User: The target is the putative HNH nuclease YajD from Weissella.

Target sequence: MPRVHRCYYHDCRKTVSLGERYCDEHAGLIQRNTQSDKDYDNRRHRDVERDNRHRFYKSKPWRKLRLIILDRDMNLCQYCALNNRVTVADMVDHIVPREVDESMELEADNLVASCNSCHRLKQDWEQRHYGTGQRNKLDSNAILIKDIHFIKEVFKDAKN

Starting minibinder sequence: QFDPERARRQFMEALERFRNGGGGGRGTLDLDNPEDREAYEKLRRQQREIRREMREEERRQRQ

Predicted structure:
């Protein structure tokens, strides 16, 4: 019998081969909002979100925790490490993005050191999985992925 | 005299040099490549020595 496991999408009972996380139905699933030319409404929303992000990343609790995480991770990208690569980290990334769940924004278990290339790939994946990003609508049914081993494939093509 | 911050900076500078011109491309070591693996293991040994020296210096300062 070939080795299989269940699709990681919630309430999905389909099986997938080892090394894949989602069945064909859910592997490319992205709740895409077709952003119309409603720039007027989105600009006001974007300004508020930008101000909130700026305030968070300047905060003393964040700045202290960022240094702790970089030391914990030896300044090496933890996403690159999933694919046997050693790369100097450039930043600290939220595994579950703040936009998806702010309650974990200062939890060390939700933070990893990351290089810019992996962070960019992660953001693209987050947009497809959670609906994050400007002009997109969050998918309230998306499974929270807290273990980065489940998204190892996202980082295979990182370029540093 | 051992300086923990200088030691950490030396390690990061070694990795940055590899990032800018190392055999694994733009500063990424590919551990499936034998030359990159050997270079990484050398950096790992240096890091372990630095951490050991940091712990020993902290012990002396407490006494």
């Amino acid at each position: 019998m070939p080795r299989v496991h269940r699709c990681y999408y919630h309430d999905c009972r389909k099986t997938v081969s080892l090394g894949e996380r989602y069945c064909d139905e859910h592997a490319g699933l992205i709740q895409r909002n077709t952003q119309s030319d409603k720039d007027y409404d989105n600009r006001r929303h974007r300004d508020v979100e930008r101000d909130n992000r700026h305030r968070f990343y300047k905060s003393k609790p964040w700045r202290k925790l960022r240094l702790i995480i970089l030391d914990r991770d030896m300044n090496l990208c933890q996403y690159c490490a999933l694919n046997n690569r050693v790369t100097v980290a450039d930043m600290v990334d939220h595994i579950v993005p703040r936009e998806v769940d702010e309650s974990m924004e200062l939890e060390a278990d939700n933070l990893v050191a990351s290089c810019n290339s992996c962070h960019r790939l992660k953001q693209d994946w987050e947009q497809r999985h959670y609906g994050t990003g400007q002009r997109n609508k969050l998918d309230s049914n998306a499974i929270l992925i807290k273990d980065i081993h489940f998204i190892k494939e996202v980082f295979k093509d990182a370029k540093n | 005299q051992f300086d923990p911050e200088r030691a950490r900076r030396q390690f990061m500078e070694a990795l940055e040099r590899f990032r800018n011109g190392g055999g694994g491309g733009r500063g990424t070591l590919d551990l499936d490549n034998p030359e990159d693996r050997e270079a990484y293991e050398k950096l790992r040994r240096q890091q372990r020595e630095i951490r050991r020296e940091m712990r020993e210096e902290e012990r002396r300062q407490r006494q």

Model: All structures and binding effects discussed here are computed predictions, not measurements.

User: The first candidate makes the binder swaps Met12Arg and Leu29Ala. Met12, in helix 1, rests against target Asn75 and Val88. Leu29, in the loop, touches target Val86, and their backbones share a hydrogen bond. Is the change favourable for binding?

Model: No, it is predicted to be unfavourable, so the starting design remains the parent sequence. No reliable bound arrangement emerges. Both swaps remove nonpolar surface that met a target valine, a plausible cause, though neither is tested alone.

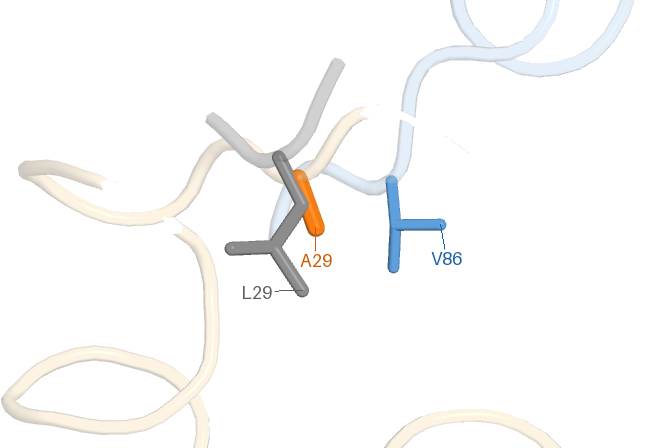
Leu29Ala is shown beside target Val86, with the old side chain gray, the new one orange and the target blue. In every panel, a dashed line is a polar contact in that particular model; the text counts only contacts that most of the models share.

User: Next come Leu15Val and Thr28Met. Leu15, in helix 1, touches target Val88. Loop residue Thr28 lies against target Arg85 and hydrogen-bonds to Thr87 and the Asn160 backbone. Where does this candidate stand relative to the parent sequence?

Model: Behind it in predicted binding, so both swaps are dropped. Its placement on the target is uncertain. Methionine lacks threonine's hydrogen-bonding hydroxyl, while valine is shorter than leucine and less suited to a helix; either could matter.

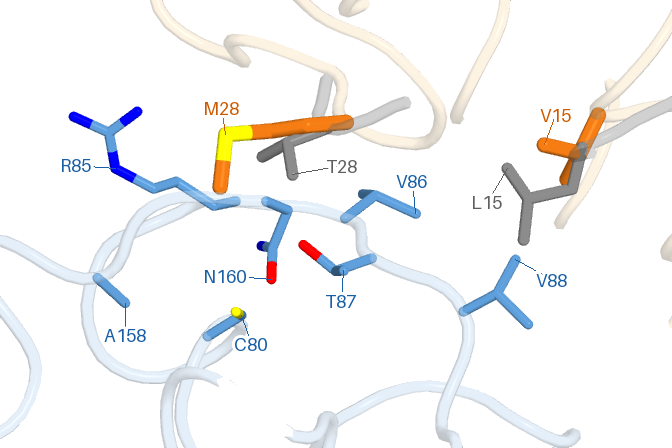
Thr28Met and Leu15Val appear with target residues including Arg85, Thr87, Val88 and Asn160.

User: In binder helix 2, Gln47 only grazes target Met74, and Ile50 has no lasting contact. What do Gln47Tyr and Ile50Tyr do to affinity?

Model: They raise predicted affinity, and this candidate becomes the parent sequence. Tyr47 lies against target Met74 and hydrogen-bonds to the Asp71 backbone. Tyr50 also hydrogen-bonds to that aspartate, although binder Arg8 loses its salt bridge to it. The long, hydroxyl-tipped rings probably let helix 2 reach this patch.

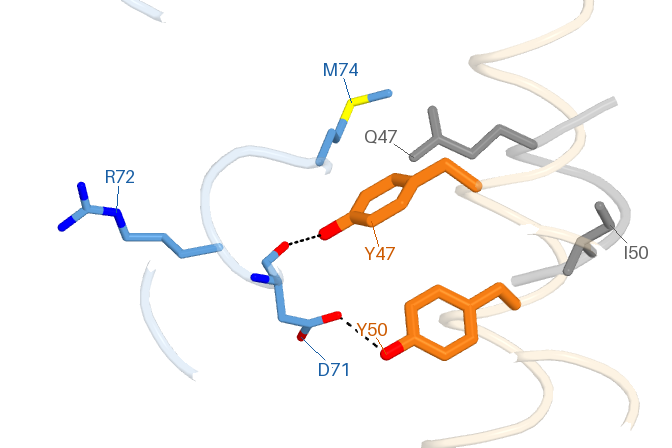
Gln47Tyr and Ile50Tyr appear with target Asp71, Arg72 and Met74.

User: On the same helix, Arg44 touches target Met74, and Arg51 forms a salt bridge with target Asp71. Would one expect Arg44Lys with Arg51Lys to bind less well?

Model: No, much better binding is expected, and both swaps are kept. Lys44 still touches target Met74, and Lys51 retains the salt bridge. Lysine offers the same charge in a smaller group, but these unchanged contacts do not explain the gain.

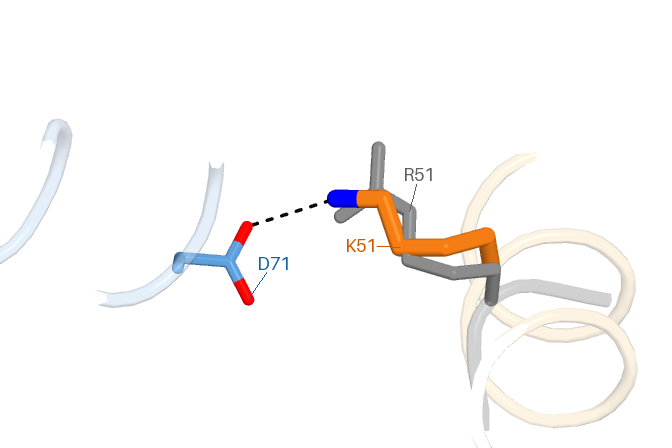
Arg51Lys is shown beside target Asp71.

User: Gln46, also in helix 2, has no consistent contact with the target. Does Gln46Leu improve binding?

Model: Yes, in the prediction, and it joins the parent sequence. Leu46 does not engage the target either, so the benefit may be indirect, perhaps through leucine's tendency to form helices.

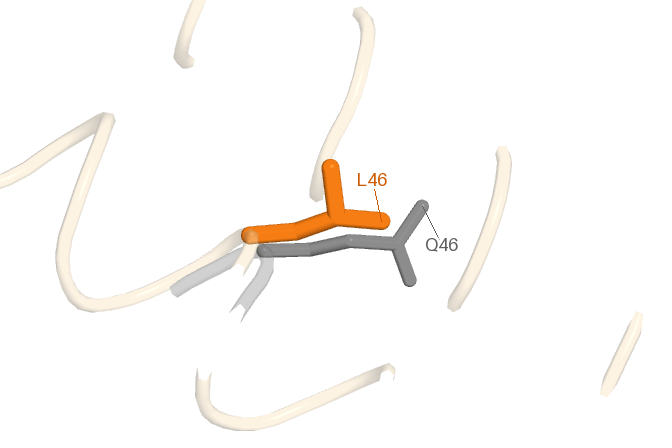
Gln46Leu is shown with no target residue near enough to draw.

User: Phe11, in helix 1, rests on target Met74, while loop residue Asp30 brushes target Asn84. How do Phe11Lys and Asp30Asn alter the interaction?

Model: The modelled interaction is greatly diminished, so neither is kept. Lys11 forms a salt bridge with target Asp71. Target Arg85 gains contact and a hydrogen bond with binder Asn30, plus a salt bridge with binder Asp32. However, binder Tyr50 loses its hold on target Asp71. The new polar links apparently cannot replace the aromatic contacts.

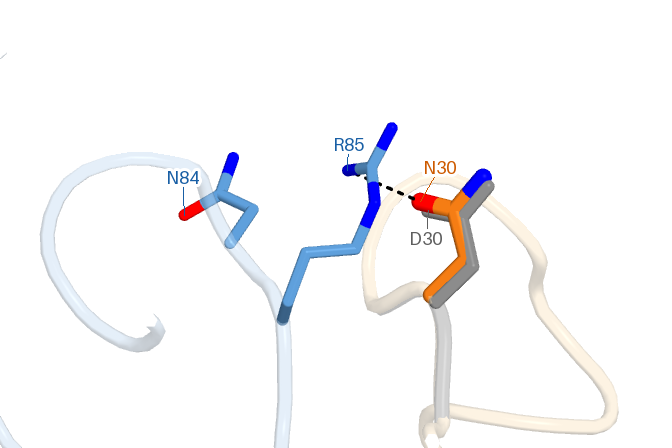
Asp30Asn appears with target Asn84 and Arg85.

User: Loop residue Leu31 touches target Asn84 and Val86, pairing backbones with the former. Tyr40, in helix 2, also meets that valine. Are Leu31Phe and Tyr40Leu favourable together?

Model: No, they are predicted to be strongly unfavourable, and the parent sequence stays. The candidate has no dependable docking position. Enlarging one side chain and shrinking the other may spoil the fit around target Val86, even though both replacements are hydrophobic.

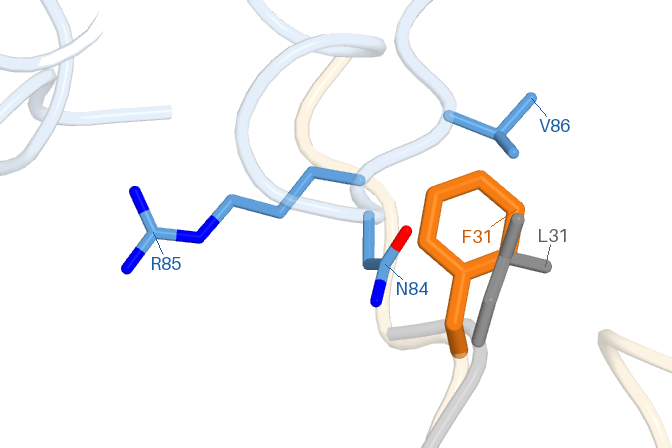
Leu31Phe is overlaid on the earlier design's pose, beside target Asn84, Arg85 and Val86.

User: Phe18, in helix 1, covers target Val86, Thr87 and Val88. Glu53, in helix 2, has no stable target partner. Where do Phe18Leu and Glu53Gln leave the candidate?

Model: Ahead in predicted binding, making it the new parent sequence. Leu18 touches only target Val88, and Gln53 remains unengaged. Leucine may fit more comfortably, or removing a negative charge may help near acidic target Asp71; the contacts do not settle it.

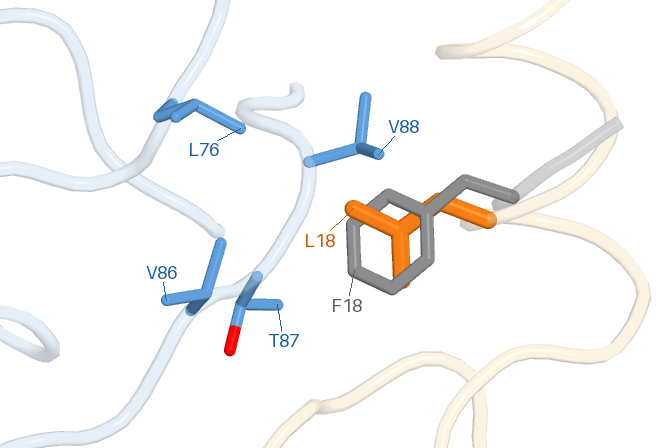
Phe18Leu appears with target Leu76, Val86, Thr87 and Val88.

User: Binder Tyr40 sits against target Val86. What does Tyr40Trp do to affinity?

Model: Nothing meaningful; computed affinity holds steady, and tyrosine stays. The larger ring keeps target Val86 and also reaches Met74 and Leu76. There seems to be room for it, but touching more residues brings no evident benefit.

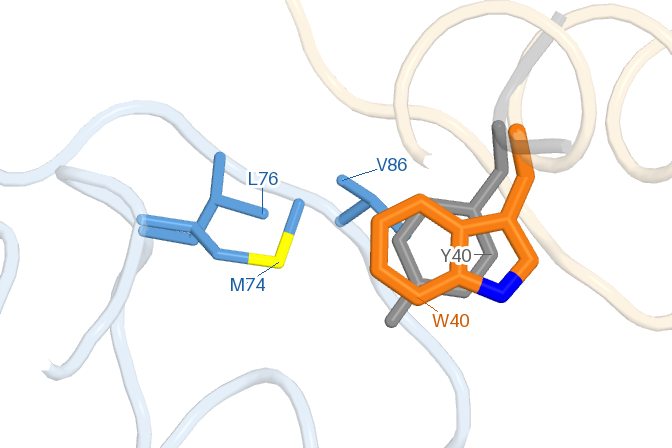
Tyr40Trp is shown with target Met74, Leu76 and Val86.

User: Binder Lys44 touches target Met74, and Lys51 pairs with target Asp71. Would restoring the arginines, through Lys44Arg and Lys51Arg, weaken binding?

Model: No, comparable binding is expected, and the lysines stay. Both contacts persist, while binder Leu43 gains contact with target Met74 and binder Tyr47 hydrogen-bonds to the target's Arg72 backbone. The earlier large gain therefore may depend on the surrounding sequence or reflect variability in the predictions, rather than a general preference for lysine.

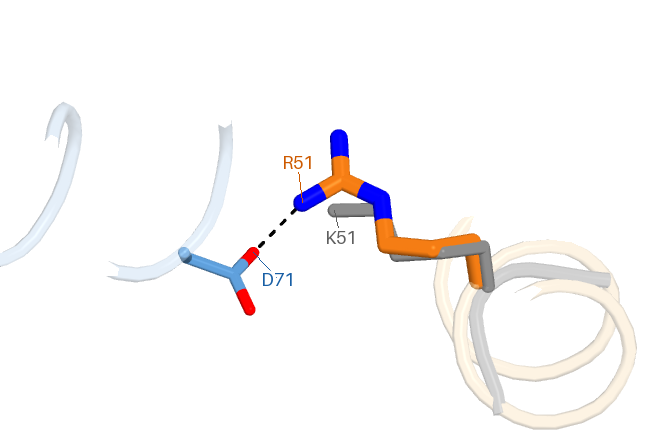
Lys51Arg is shown beside target Asp71.

User: In helix 2, Leu43 touches target Leu76, while Tyr47 meets target Met74 and hydrogen-bonds to the Asp71 backbone. Do Leu43Asn and Tyr47Lys improve binding?

Model: No, they make predicted binding far worse and are discarded. No trustworthy complex emerges. The target's methionine and leucine probably need nonpolar cover, which a small amide and a flexible, charged side chain supply poorly.

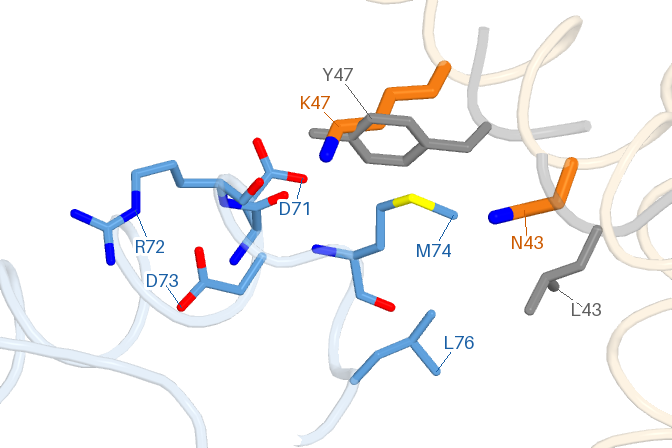
Tyr47Lys and Leu43Asn are overlaid on the earlier design's pose, near target residues including Asp71, Met74 and Leu76.

User: Binder Leu15 now rests against target Asn75, and Leu29 still touches and pairs backbones with target Val86. How do Leu15Tyr and Leu29Phe alter the interaction?

Model: It is sharply diminished in the prediction, so both leucines stay. The new contacts cannot be assigned reliably. Rigid aromatic rings may crowd spaces that suit leucine, though either swap could be responsible.

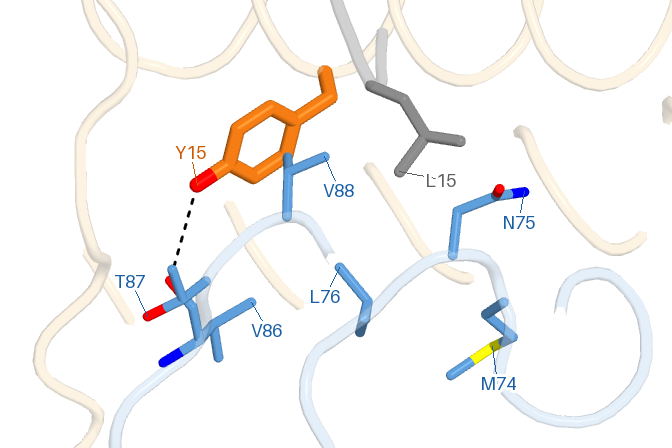
Leu15Tyr appears with target residues including Met74, Asn75, Leu76 and Val88.

User: Arg19, in helix 1, touches target Val88, hydrogen-bonds to the Ala89 backbone and forms a salt bridge with Asp90. Binder Asp30 skims target Asn84. Is Arg19Glu with Asp30His favourable?

Model: It is predicted to be neutral, and the parent sequence stands. Glu19 keeps contact with target Val88 but puts negative charge near Asp90, while His30 lies against target Arg85. Either the salt bridge matters little or the histidine contact offsets its loss.

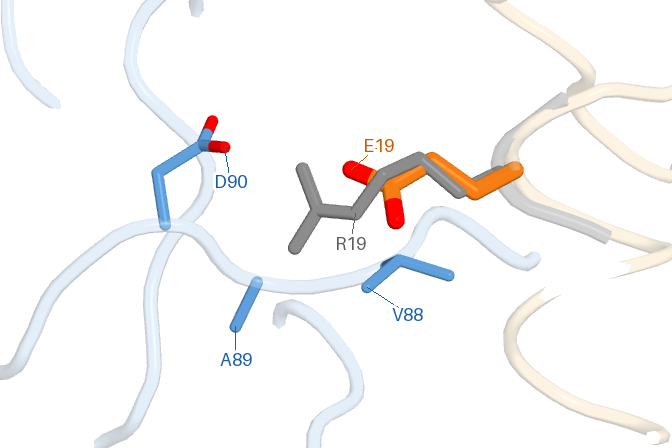
Arg19Glu is shown with target Val88, Ala89 and Asp90.

User: Another candidate pairs Leu15Tyr with Arg26Leu. Leu15 meets target Asn75, while loop residue Arg26 only brushes target Asn160. Where does it stand?

Model: Far behind the parent sequence in predicted binding, so it is dropped. Its bound position is unresolved. Tyrosine at position 15 is now common to two large setbacks, which suggests crowding there, although it is not tested alone.

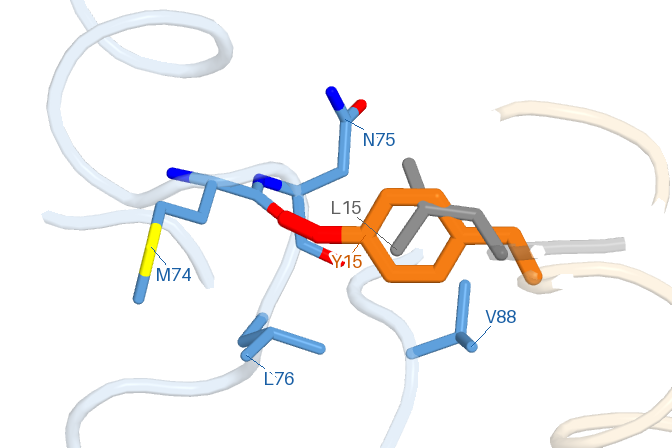
Leu15Tyr is shown beside target Met74, Asn75, Leu76 and Val88.

User: Binder Arg19 engages target Val88, Ala89 and Asp90, and Leu29 lies along target Val86. What do Arg19Ile and Leu29Val do to affinity?

Model: They lower computed affinity greatly, and neither is kept. No convincing binding geometry appears. Isoleucine cannot make arginine's polar links, and valine has less reach than leucine. Since losing Arg19 is tolerated in another pairing, suspicion leans toward position 29, without proof.

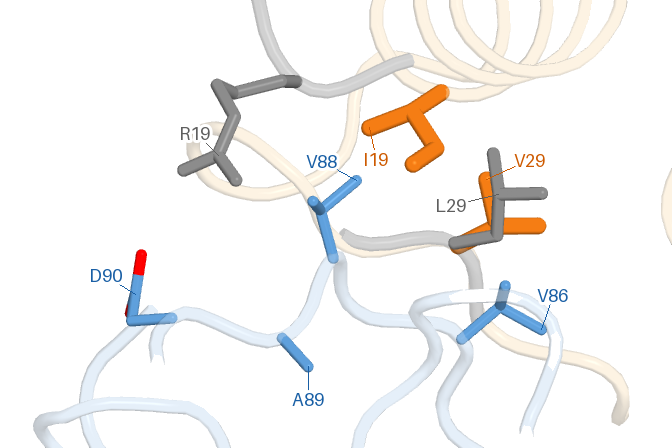
Leu29Val and Arg19Ile appear with target Val86, Val88, Ala89 and Asp90.

User: Binder Leu18 touches target Val88. Thr28 meets target Arg85 and Asn160 and hydrogen-bonds to Thr87. Would one expect weaker binding from Leu18Trp with Thr28Tyr?

Model: Yes, much weaker binding is expected, so the parent sequence is unchanged. Trp18 spreads across target Leu76, Val86 and Val88, but Tyr28 retains only target Arg85. The lost hydrogen bond, or the strain of fitting bulky rings, may outweigh the wider coverage.

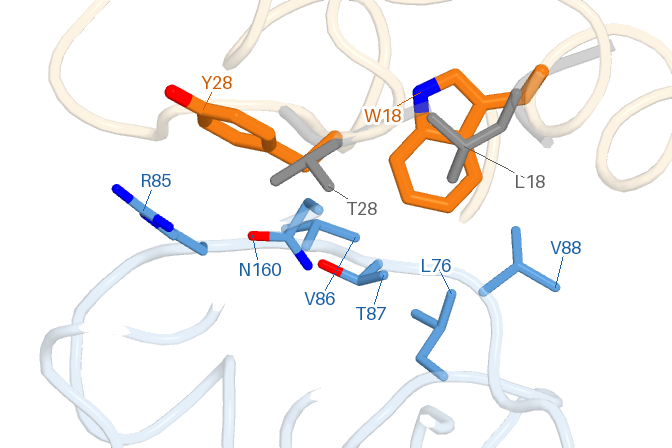
Thr28Tyr and Leu18Trp appear with target Leu76, Arg85, Val86, Thr87, Val88 and Asn160.

User: Binder Leu15 contacts target Asn75, and loop residue Asp32 grazes target Asn84. Do Leu15Met and Asp32Glu improve binding?

Model: No, predicted binding worsens, and both are set aside. Met15 reaches target Asn75, Leu76 and Val88, while Glu32 still hardly meets target Asn84. Elsewhere in the binder, Leu43 shifts from target Leu76 to Met74, Thr28 loses target Asn160, and Tyr50 loses its hydrogen bond to target Asp71. The swaps may nudge the binder into a poorer overall fit.

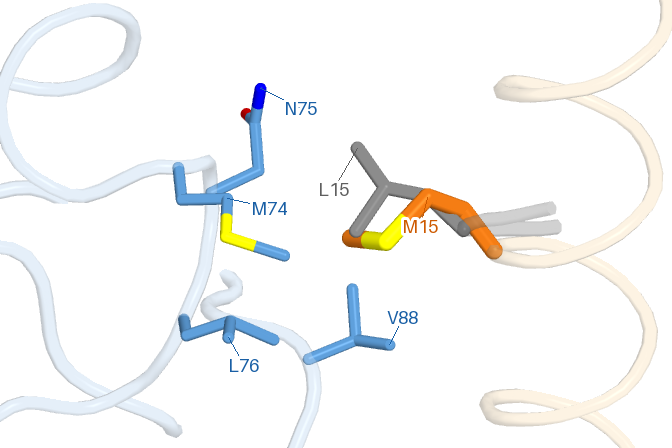
Leu15Met is shown with target Met74, Asn75, Leu76 and Val88.

User: Gly27, in the binder loop, lightly touches target Val86, Thr87 and Val88. How does Gly27Phe alter the interaction?

Model: It leaves predicted binding essentially unaltered, so glycine stays. Phe27 merely skims those residues and target Asn160. Binder Leu43 gains target Met74, while Thr28 loses target Asn160. The ring apparently finds no pocket to fill.

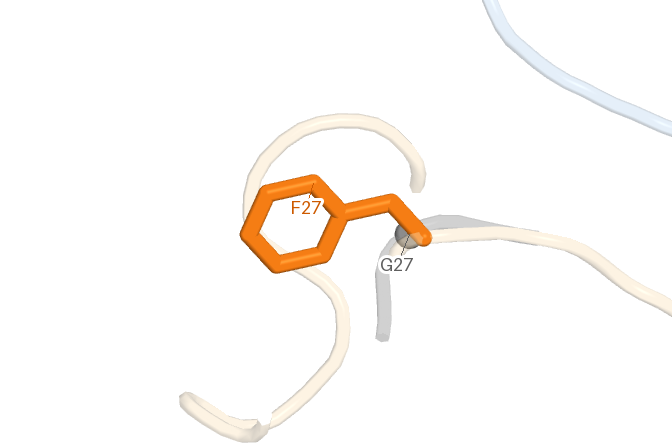
Gly27Phe is shown with no target residue near enough to draw.

User: Which design is best overall, and what does this target want from a binder?

Model: The best carries Phe18Leu, Arg44Lys, Gln46Leu, Gln47Tyr, Ile50Tyr, Arg51Lys and Glu53Gln. It is predicted to bind far better than the start, with a confidently modelled interface.

Final sequence: QFDPERARRQFMEALERLRNGGGGGRGTLDLDNPEDREAYEKLKRLYREYKRQMREEERRQRQ

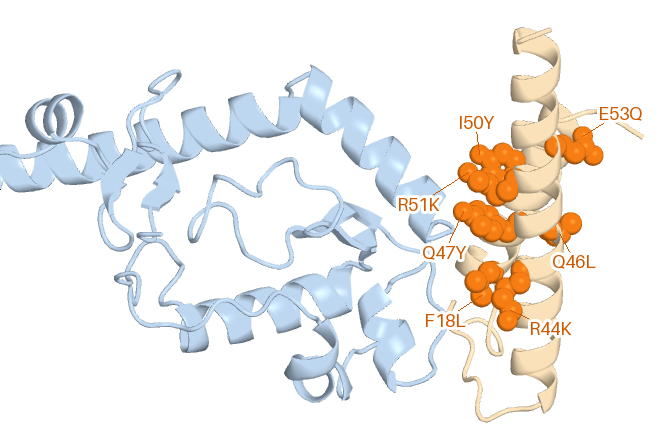
The whole final complex shows the target in pale blue, the binder in pale orange and side chains that differ from the start as orange spheres.

The predictions favour closely fitted nonpolar cover over target Met74, Leu76, Val86 and Val88, supplied by binder Phe11, Leu18, Leu43 and an aromatic ring at position 40. In the binder loop, they favour Leu29 and Leu31, pairing backbones with target Val86 and Asn84, and Thr28, hydrogen-bonding to target Thr87. Along helix 2, they favour tyrosines at 47 and 50 near target Asp71, with lysine or arginine at 44 against target Met74 and at 51 for the salt bridge. Leucine is preferred at 15 and, away from the interface, at 46. Binder Arg19's salt bridge appears more negotiable.

They disfavour polar replacements at binder positions 11, 43 and 47, resizing the leucines at 15, 29 and 31, and bulky residues at 28, although these warnings all come from paired swaps. Extra contacts alone do not reliably improve predicted binding, especially when existing ones are lost in exchange.